Redesigning a nanobody against an archaeal DUF433 domain-containing protein

The starting design was a 117-residue nanobody (VHH), modelled against a site made mostly of loops on a DUF433 domain-containing protein from Archaea. All structures and outcomes here were computed, and none has been tested experimentally.

Target sequence: MNVKELITIDPDVCFGKPHIKGTRIKVSFILELVSSGWTIKQILQEYNHLYREQVIACLIYAGHVVDIYEGKVEISNEI

Starting design: QLQLVESGGGLVQAGGSMRLSCAASGSLRGYWVGWHRQAPGKQRELVAAIFGGNPDYDDSVKGRFTISRDNTKNTVYLQMNSLKVEDTAVYYCARMSLFLASGDDYWGQGTQVTVSS

Folding the sequences together gives this model.
């Protein structure tokens, strides 16, 4: 899977935040659904113009960001 | 054909507050809805947007503006606080396709917001 073919950054779309290419759906929006307990199947049922690889690409993109991030993050006990 | 009608604009002093409304003739549920603005001599810019209950903002208005919607009234609001002279513009409500290439976008006629010093 080539994540850079599925996820893009455009200053004129989604306030320049990472999003699914060709759409206005942010990577962070998909992550919020998953963190709220949504399965990939449920996401595809609700947003039926998306396909599985686009949703998985959001997760992979976030993993890459985490791997290269060296900034300060305050860890909360809210899980 | 979907129609969007903005209201609530007008003249306000700097530091003041104003609430814009965007009434739709049909459902806004499941759509990306945004407020754009265009100041004289400038390009139209996206100010705030909401999709699936998730709001987002341009950095210049974050913390001052709040977008919200009422699905029972098919209406989207923009609460503008701590207004500055540079917020002066025509504000447009838009319902946009999730797919950029679809071209199935609807715009309102705009409402003028003027912030005086």
């Amino acid at each position: 899977m080539n994540v850079k073919e599925l996820i893009t950054i455009d200053p004129d779309v989604c306030f320049g935040k990472p999003h699914i290419k060709g759409t206005r759906i942010k990577v962070s929006f998909i992550l919020e659904l998953v963190s709220s307990g949504w399965t990939i199947k449920q996401i595809l049922q609700e947003y039926n113009h998306l396909y599985r690889e686009q949703v998985i690409a959001c997760l992979i993109y976030a993993g890459h960001v985490v791997d290269i991030y060296e900034g300060k993050v305050e860890i909360s006990n809210e899980i | 054909q979907l129609q969007l009608v903005e209201s609530g604009g007008g003249l306000v002093q700097a530091g003041g507050s104003m609430r814009l409304s965007c009434a739709a003739s049909g459902s806004l549920r499941g759509y990306w809805v945004g407020w754009h603005r265009q100041a004289p001599g400038k390009q139209r810019e996206l100010v705030a947007a909401i999709f699936g209950g998730n709001p987002d903002y341009d950095d210049s208005v974050k913390g001052r503006f709040t977008i919200s919607r009422d699905n029972t009234k098919n209406t989207v609001y923009l609460q503008m606080n701590s207004l500055k002279v540079e917020d002066t513009a025509v504000y447009y409500c838009a319902r946009m396709s999730l797919f950029l290439a679809s071209g199935d976008d609807y715009w309102g006629q705009g409402t003028q917001v003027t912030v005086s010093s």

Numbering runs sequentially along each chain and follows no antibody scheme. The binder's CDR3 lay along the target loop from Gly22 to Ile25. Binder Leu98 and Leu100 made backbone-to-backbone hydrogen bonds with target Arg24 and Gly22, respectively, while binder Phe99 rested against target Thr23 and His49. Target Arg24 was also met by binder Met96, the backbone of Ser97, and Trp32 from CDR1.

In CDR2, binder Phe51 leaned on target Phe29 and Tyr47, Asn54 hydrogen-bonded to target Glu32, and Asp56 formed salt bridges with target Lys17 and Lys26. Binder Asp56, Asp58 and framework Leu46 gathered around target Phe15. Each design below was built from, and compared with, the best one so far, called the reference.

Design 1. Relative to the starting reference, L100P gave a roughly equivalent predicted binder. Leu100 in CDR3 had covered target Val13, Gly22, Thr23 and Arg24. Proline reached only Thr23 and Arg24, and the hydrogen bond to Gly22 disappeared, consistent with proline having no backbone NH. New contacts may have compensated: binder Trp32 hydrogen-bonded to the target Arg24 backbone and touched target Lys26, and binder Ala49 met target Phe15. The change was not kept.

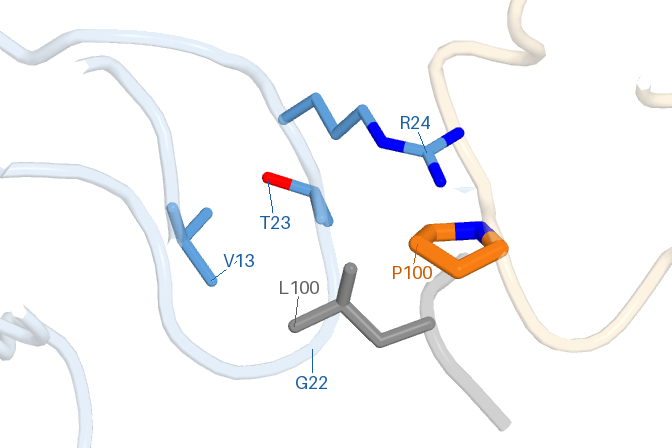
L100P beside target Val13, Gly22, Thr23 and Arg24, with the old side chain in gray, the new one in orange and target residues in blue. Throughout, dashed lines are the polar contacts of just the one model drawn; the description keeps to bonds found in a majority of the models.

Design 2. D56Q+F99L rendered the nanobody a weaker predicted binder. Neither new residue could be placed reliably, so their contacts were unknown. Glutamine lacks the charge that paired binder Asp56 with target Lys17 and Lys26, which was a plausible cost, but the Phe99 ring against target Thr23 and His49 was removed at the same time. The blame could not be divided, and both changes were dropped.

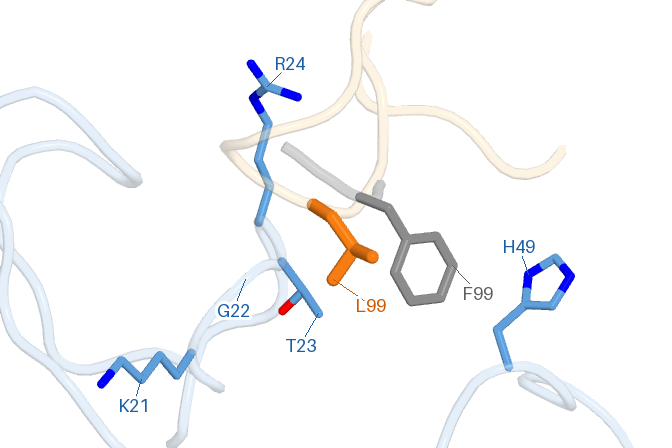
F99L laid onto the earlier design's pose, near target Lys21, Gly22, Thr23, Arg24 and His49.

Design 3. Following N54S, the target was predicted to be bound about as well as by the reference. Both asparagine and serine at this CDR2 position hydrogen-bonded to Glu32 on a target helix, suggesting that a small hydroxyl could stand in for the amide as a donor. Asn54 stayed.

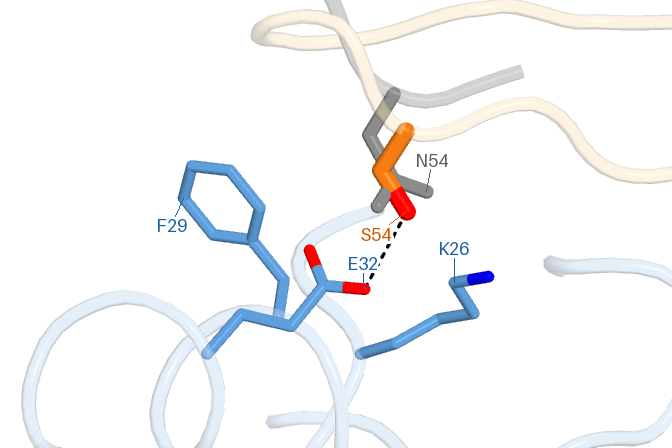
N54S with target Lys26, Phe29 and Glu32.

Design 4. For R29T+F99I, the computed strength of binding held about level. Neither arginine nor threonine at CDR1 position 29 had a lasting contact with the target at this stage. Binder Ile99 kept the contact with target His49 but gave up Thr23, while neighbouring Leu98 picked up target Tyr47. That may have been an even trade, and neither change was carried forward.

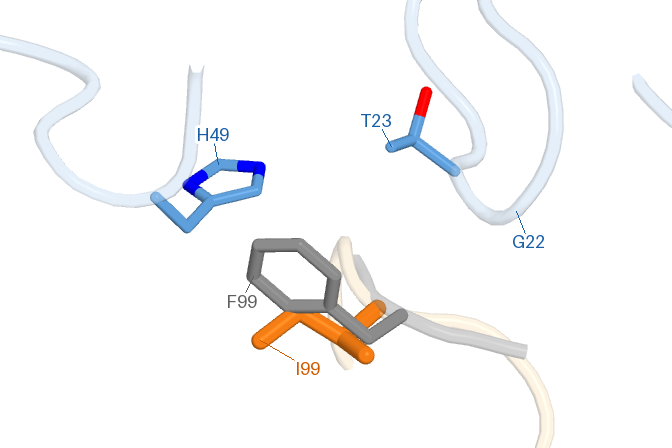
F99I with target Gly22, Thr23 and His49.

Design 5. After F99I alone, the nanobody was expected to bind much as before. This time the isoleucine's placement was uncertain, so contacts could not explain the result. Together with design 4, it suggested that position 99 did not need an aromatic ring. The starting design remained the reference.

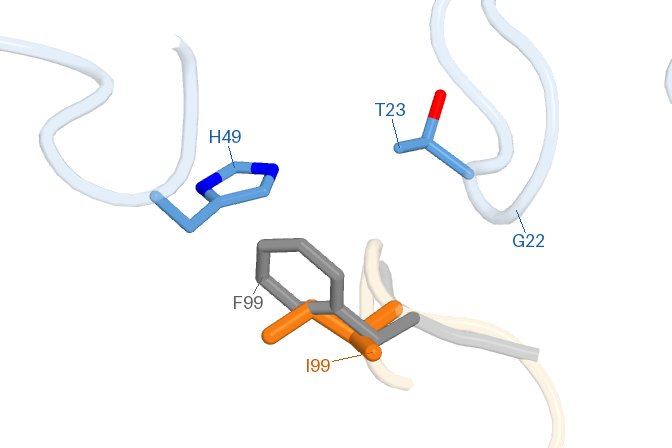
F99I as a single change, near target Gly22, Thr23 and His49.

Design 6. With W32Y in place, the reference was outperformed in predicted binding. Tyrosine in CDR1 lay against target Arg24, as tryptophan had, and binder Ala49 gained a contact with target Phe15. Either ring suits an arginine neighbour. The smaller one may have let the surfaces settle together better, although the Ala49 contact had also appeared in design 1 without a net gain. This design became the reference.

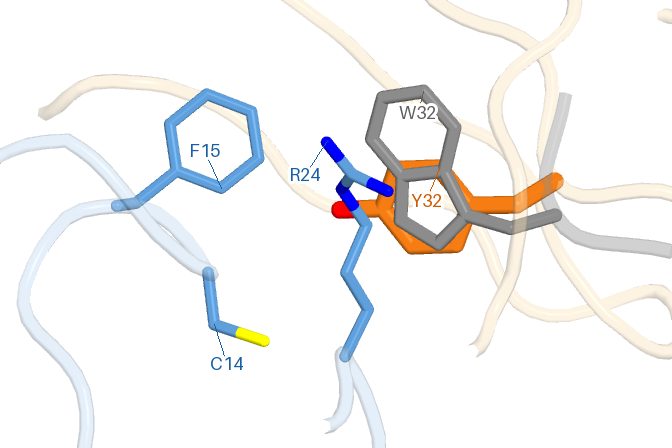
W32Y with target Cys14, Phe15 and Arg24.

Design 7. Relative to the new reference, D56F made the nanobody a far poorer predicted binder. Binder Asp56 had been touching target Phe15 and forming a salt bridge with target Lys26, whereas no dependable position emerged for phenylalanine. A ring might seem a good partner for Phe15, but the likelier reading, in line with design 2, was that this lysine-flanked patch favored a negative charge. Asp56 was retained.

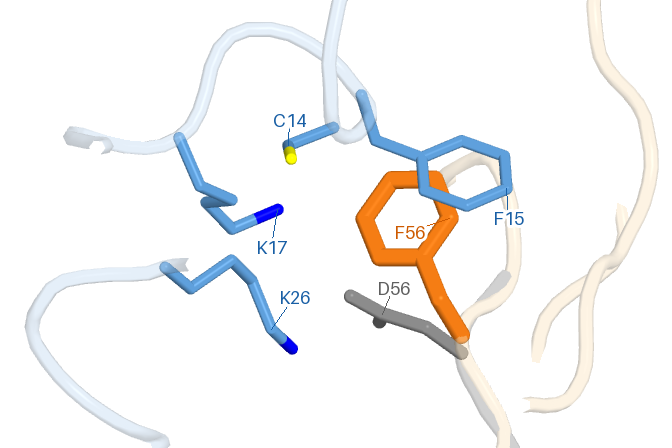
D56F laid onto the earlier design's pose, near target Cys14, Phe15, Lys17 and Lys26.

Design 8. Y57M left predicted binding neither clearly stronger nor weaker. Tyrosine and methionine at this CDR2 position both only grazed target Phe15, so the side chain probably contributed little. Binder Asn54 gained a hydrogen bond to target Lys26 without evident benefit, and the change was set aside.

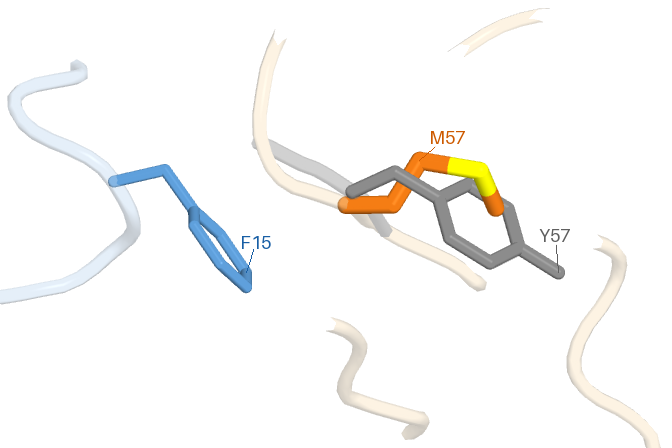
Y57M next to target Phe15.

Design 9. Following F51L, the target was predicted to be bound far better than by the reference. Phenylalanine in CDR2 had contacted target Phe29 and Tyr47, while leucine sat against Ile25 and Phe29. Target Tyr47 was now met by binder Leu98, and binder Asn54 hydrogen-bonded to target Lys26. Those secondary contacts had each appeared in neutral designs, so the gain more plausibly came from a smaller, branched side chain fitting this hydrophobic patch better. Leu51 joined Tyr32 in the reference.

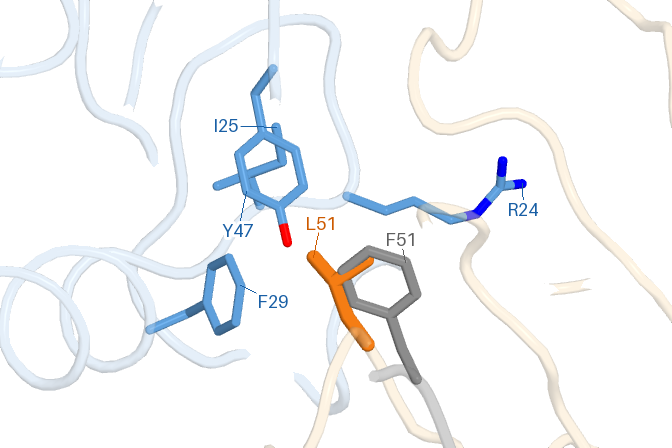
F51L among target Arg24, Ile25, Phe29 and Tyr47.

Design 10. For L51H+S97T, the modelled strength of binding shrank. Binder His51 kept target Phe29 but exchanged Ile25 for Tyr47, to which it also hydrogen-bonded. Thr97 in CDR3 preserved serine's backbone hydrogen bond to target Arg24, and binder Asp56 gained packing against target Lys17. A polar ring in a greasy patch was a reasonable suspect, though threonine's extra methyl could not be cleared. Neither change was kept.

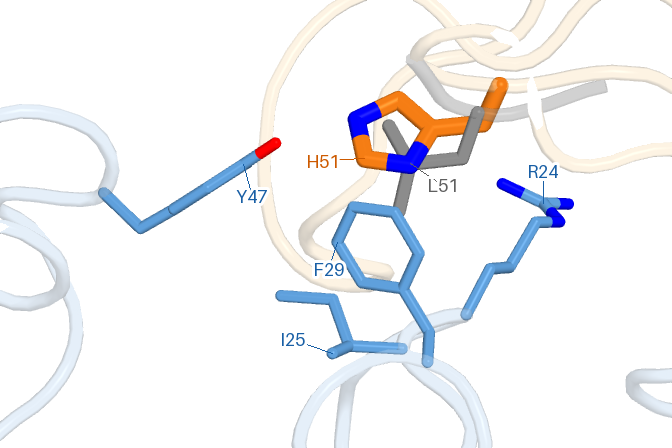
L51H among target Arg24, Ile25, Phe29 and Tyr47.

Design 11. After F99R, the nanobody was expected to bind more tightly. Arginine stayed against target His49 and let go of Thr23, and binder Leu98 now reached His49 too. Isoleucine had also shed Thr23 without any gain, so the benefit may have come from arginine's long, flexible chain, which can pack while leaving its charged tip in water. No salt bridge appeared to explain it. Arg99 was carried forward.

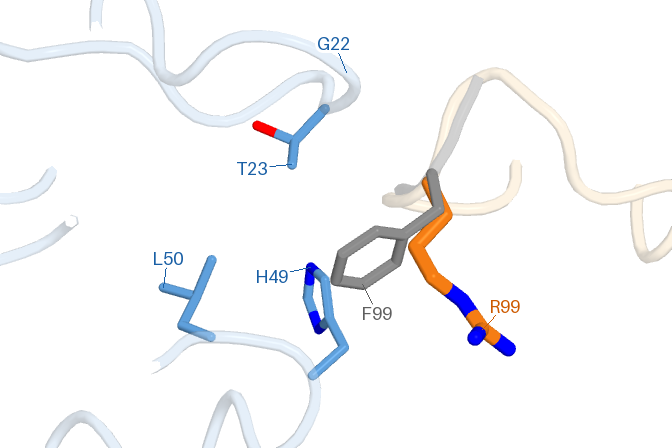
F99R with target Gly22, Thr23, His49 and Leu50.

Design 12. With G52A+D105R added, the reference was surpassed in computed binding. Gly52 in CDR2 had only brushed target Phe29, whereas alanine packed against it, and binder Asp56 gained packing against target Lys26. In CDR3, Asp105 had scarcely reached target Arg24, and Arg105 put a like charge close to it, which would normally be unfavorable. The added methyl offered the easier explanation, but neither change was tried alone. Both entered the reference.

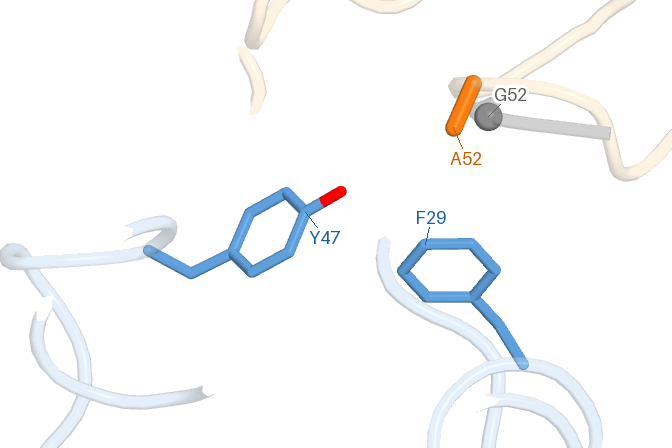
G52A with target Phe29 and Tyr47.

Design 13. Relative to that reference, N54S+L100P made a poorer predicted binder. Binder Ser54 held on to target Phe29 and Glu32 but lacked asparagine's hydrogen bond to target Lys26. Pro100 again lost target Val13 and Gly22, including the backbone bond. Each change had been harmless in the starting design, when Asn54 had no Lys26 bond to lose. Either that tolerance depended on the surrounding interface or small costs added up. The pair was dropped.

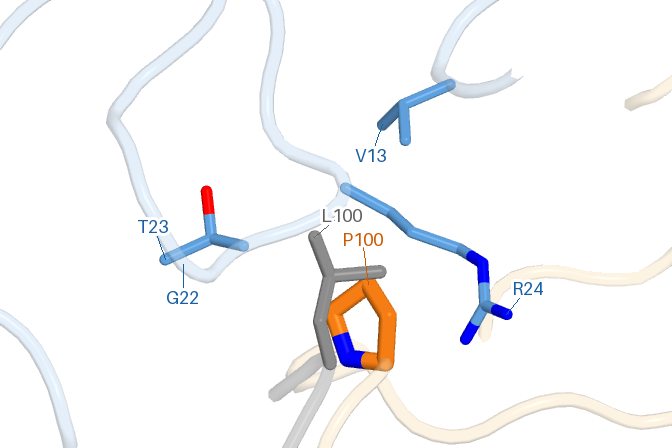
L100P with target Val13, Gly22, Thr23 and Arg24.

Design 14. L100D rendered predicted binding far weaker. Aspartate made a backbone hydrogen bond to target Arg24 but lost leucine's packing from Val13 across Gly22, Thr23 and Arg24, along with the Gly22 bond. Its CDR3 neighbours shifted too: Leu98 left target Ile25 and made a backbone hydrogen bond to target His49, while Arg99 bonded to target Asn48. The new polar contacts apparently could not replace the hydrophobic ones, and Leu100 stayed.

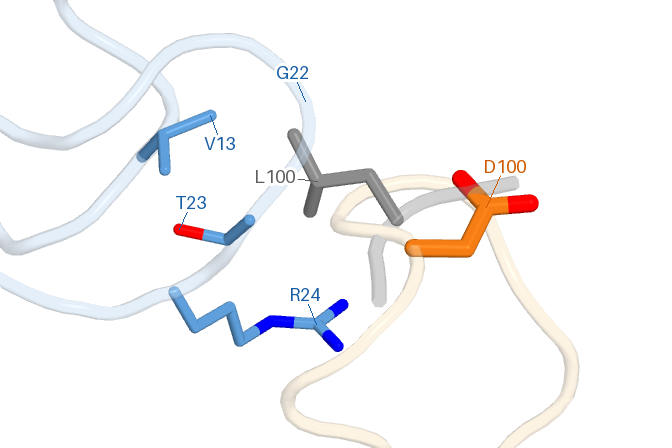
L100D with target Val13, Gly22, Thr23 and Arg24.

Design 15. For L51Y+R99Y, the computed strength of binding fell sharply. Binder Leu51 had by now been touching only target Phe29, and tyrosine added packing and a hydrogen bond to target Tyr47. Tyr99 touched target Thr23 as well as His49, much as Phe99 had. Elsewhere, binder Asp56 gained packing against target Lys17, but Leu98 lost target His49, and Arg29 lost a salt bridge it had acquired with target Glu46. Restoring rings probably undid the earlier gains at these positions, in unknown shares. Both changes were discarded.

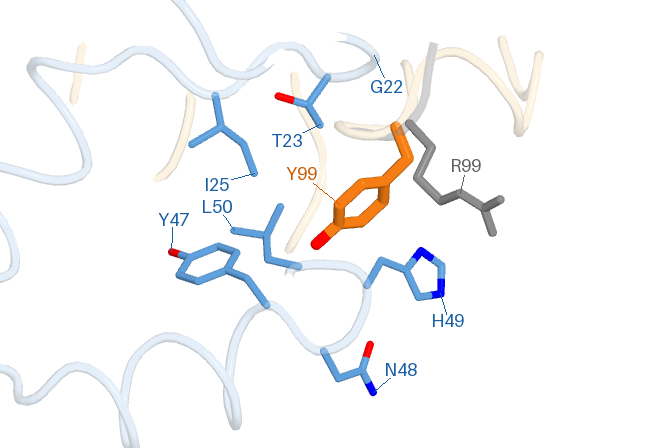
R99Y with nearby target residues including Thr23, Tyr47, Asn48 and His49.

Design 16. After L100W, the nanobody was expected to bind far more loosely. Tryptophan touched target Val13, Gly22, Thr23 and Arg24 and kept the Gyl22 backbone bond, just as leucine did, so the contacts did not explain the loss. Its bulk may have strained the fit against the target loop. The reference was unchanged.

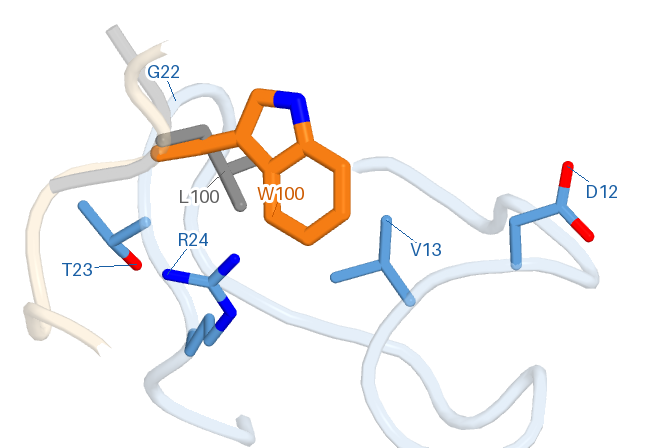
L100W with target Asp12, Val13, Gly22, Thr23 and Arg24.

The best overall was design 12, which carried W32Y+F51L+G52A+F99R+D105R. It was predicted to bind far better than the start, with a confidently modelled interface.

Final sequence: QLQLVESGGGLVQAGGSMRLSCAASGSLRGYYVGWHRQAPGKQRELVAAILAGNPDYDDSVKGRFTISRDNTKNTVYLQMNSLKVEDTAVYYCARMSLRLASGDRYWGQGTQVTVSS

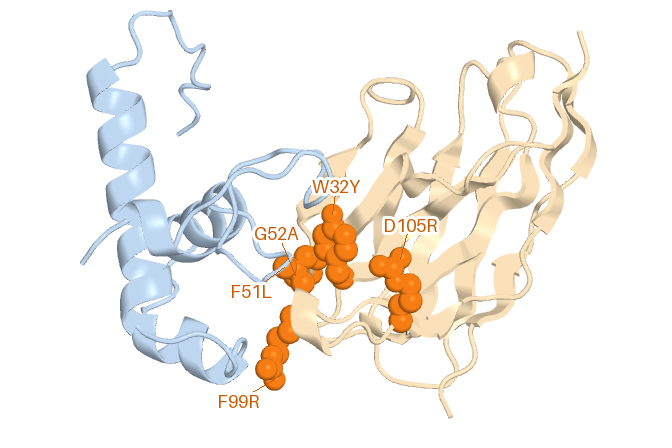
The whole final complex, with the target in pale blue, the binder in pale orange and side chains that differ from the start as orange spheres.

The predictions favored a binder whose CDR3 backbone paired with target Gly22 and Arg24, with Leu98 against target Ile25, Tyr47 and His49, and Leu100 reaching target Val13. At binder position 99, arginine did better than phenylalanine beside target His49, and at 32, tyrosine did better than tryptophan against target Arg24. Target Phe29 was best served by compact aliphatic side chains, namely binder Leu51 and perhaps Ala52, whose effect was never separated from that of Arg105. The polar contacts came from binder Asp56 between target Lys17 and Lys26, Asn54 bridging target Lys26 and Glu32, and Arg29 facing target Glu46. The predictions argued against rings at binder position 51, removing the acid at 56, and acidic or very bulky residues at 100, where proline was tolerated only in the starting design.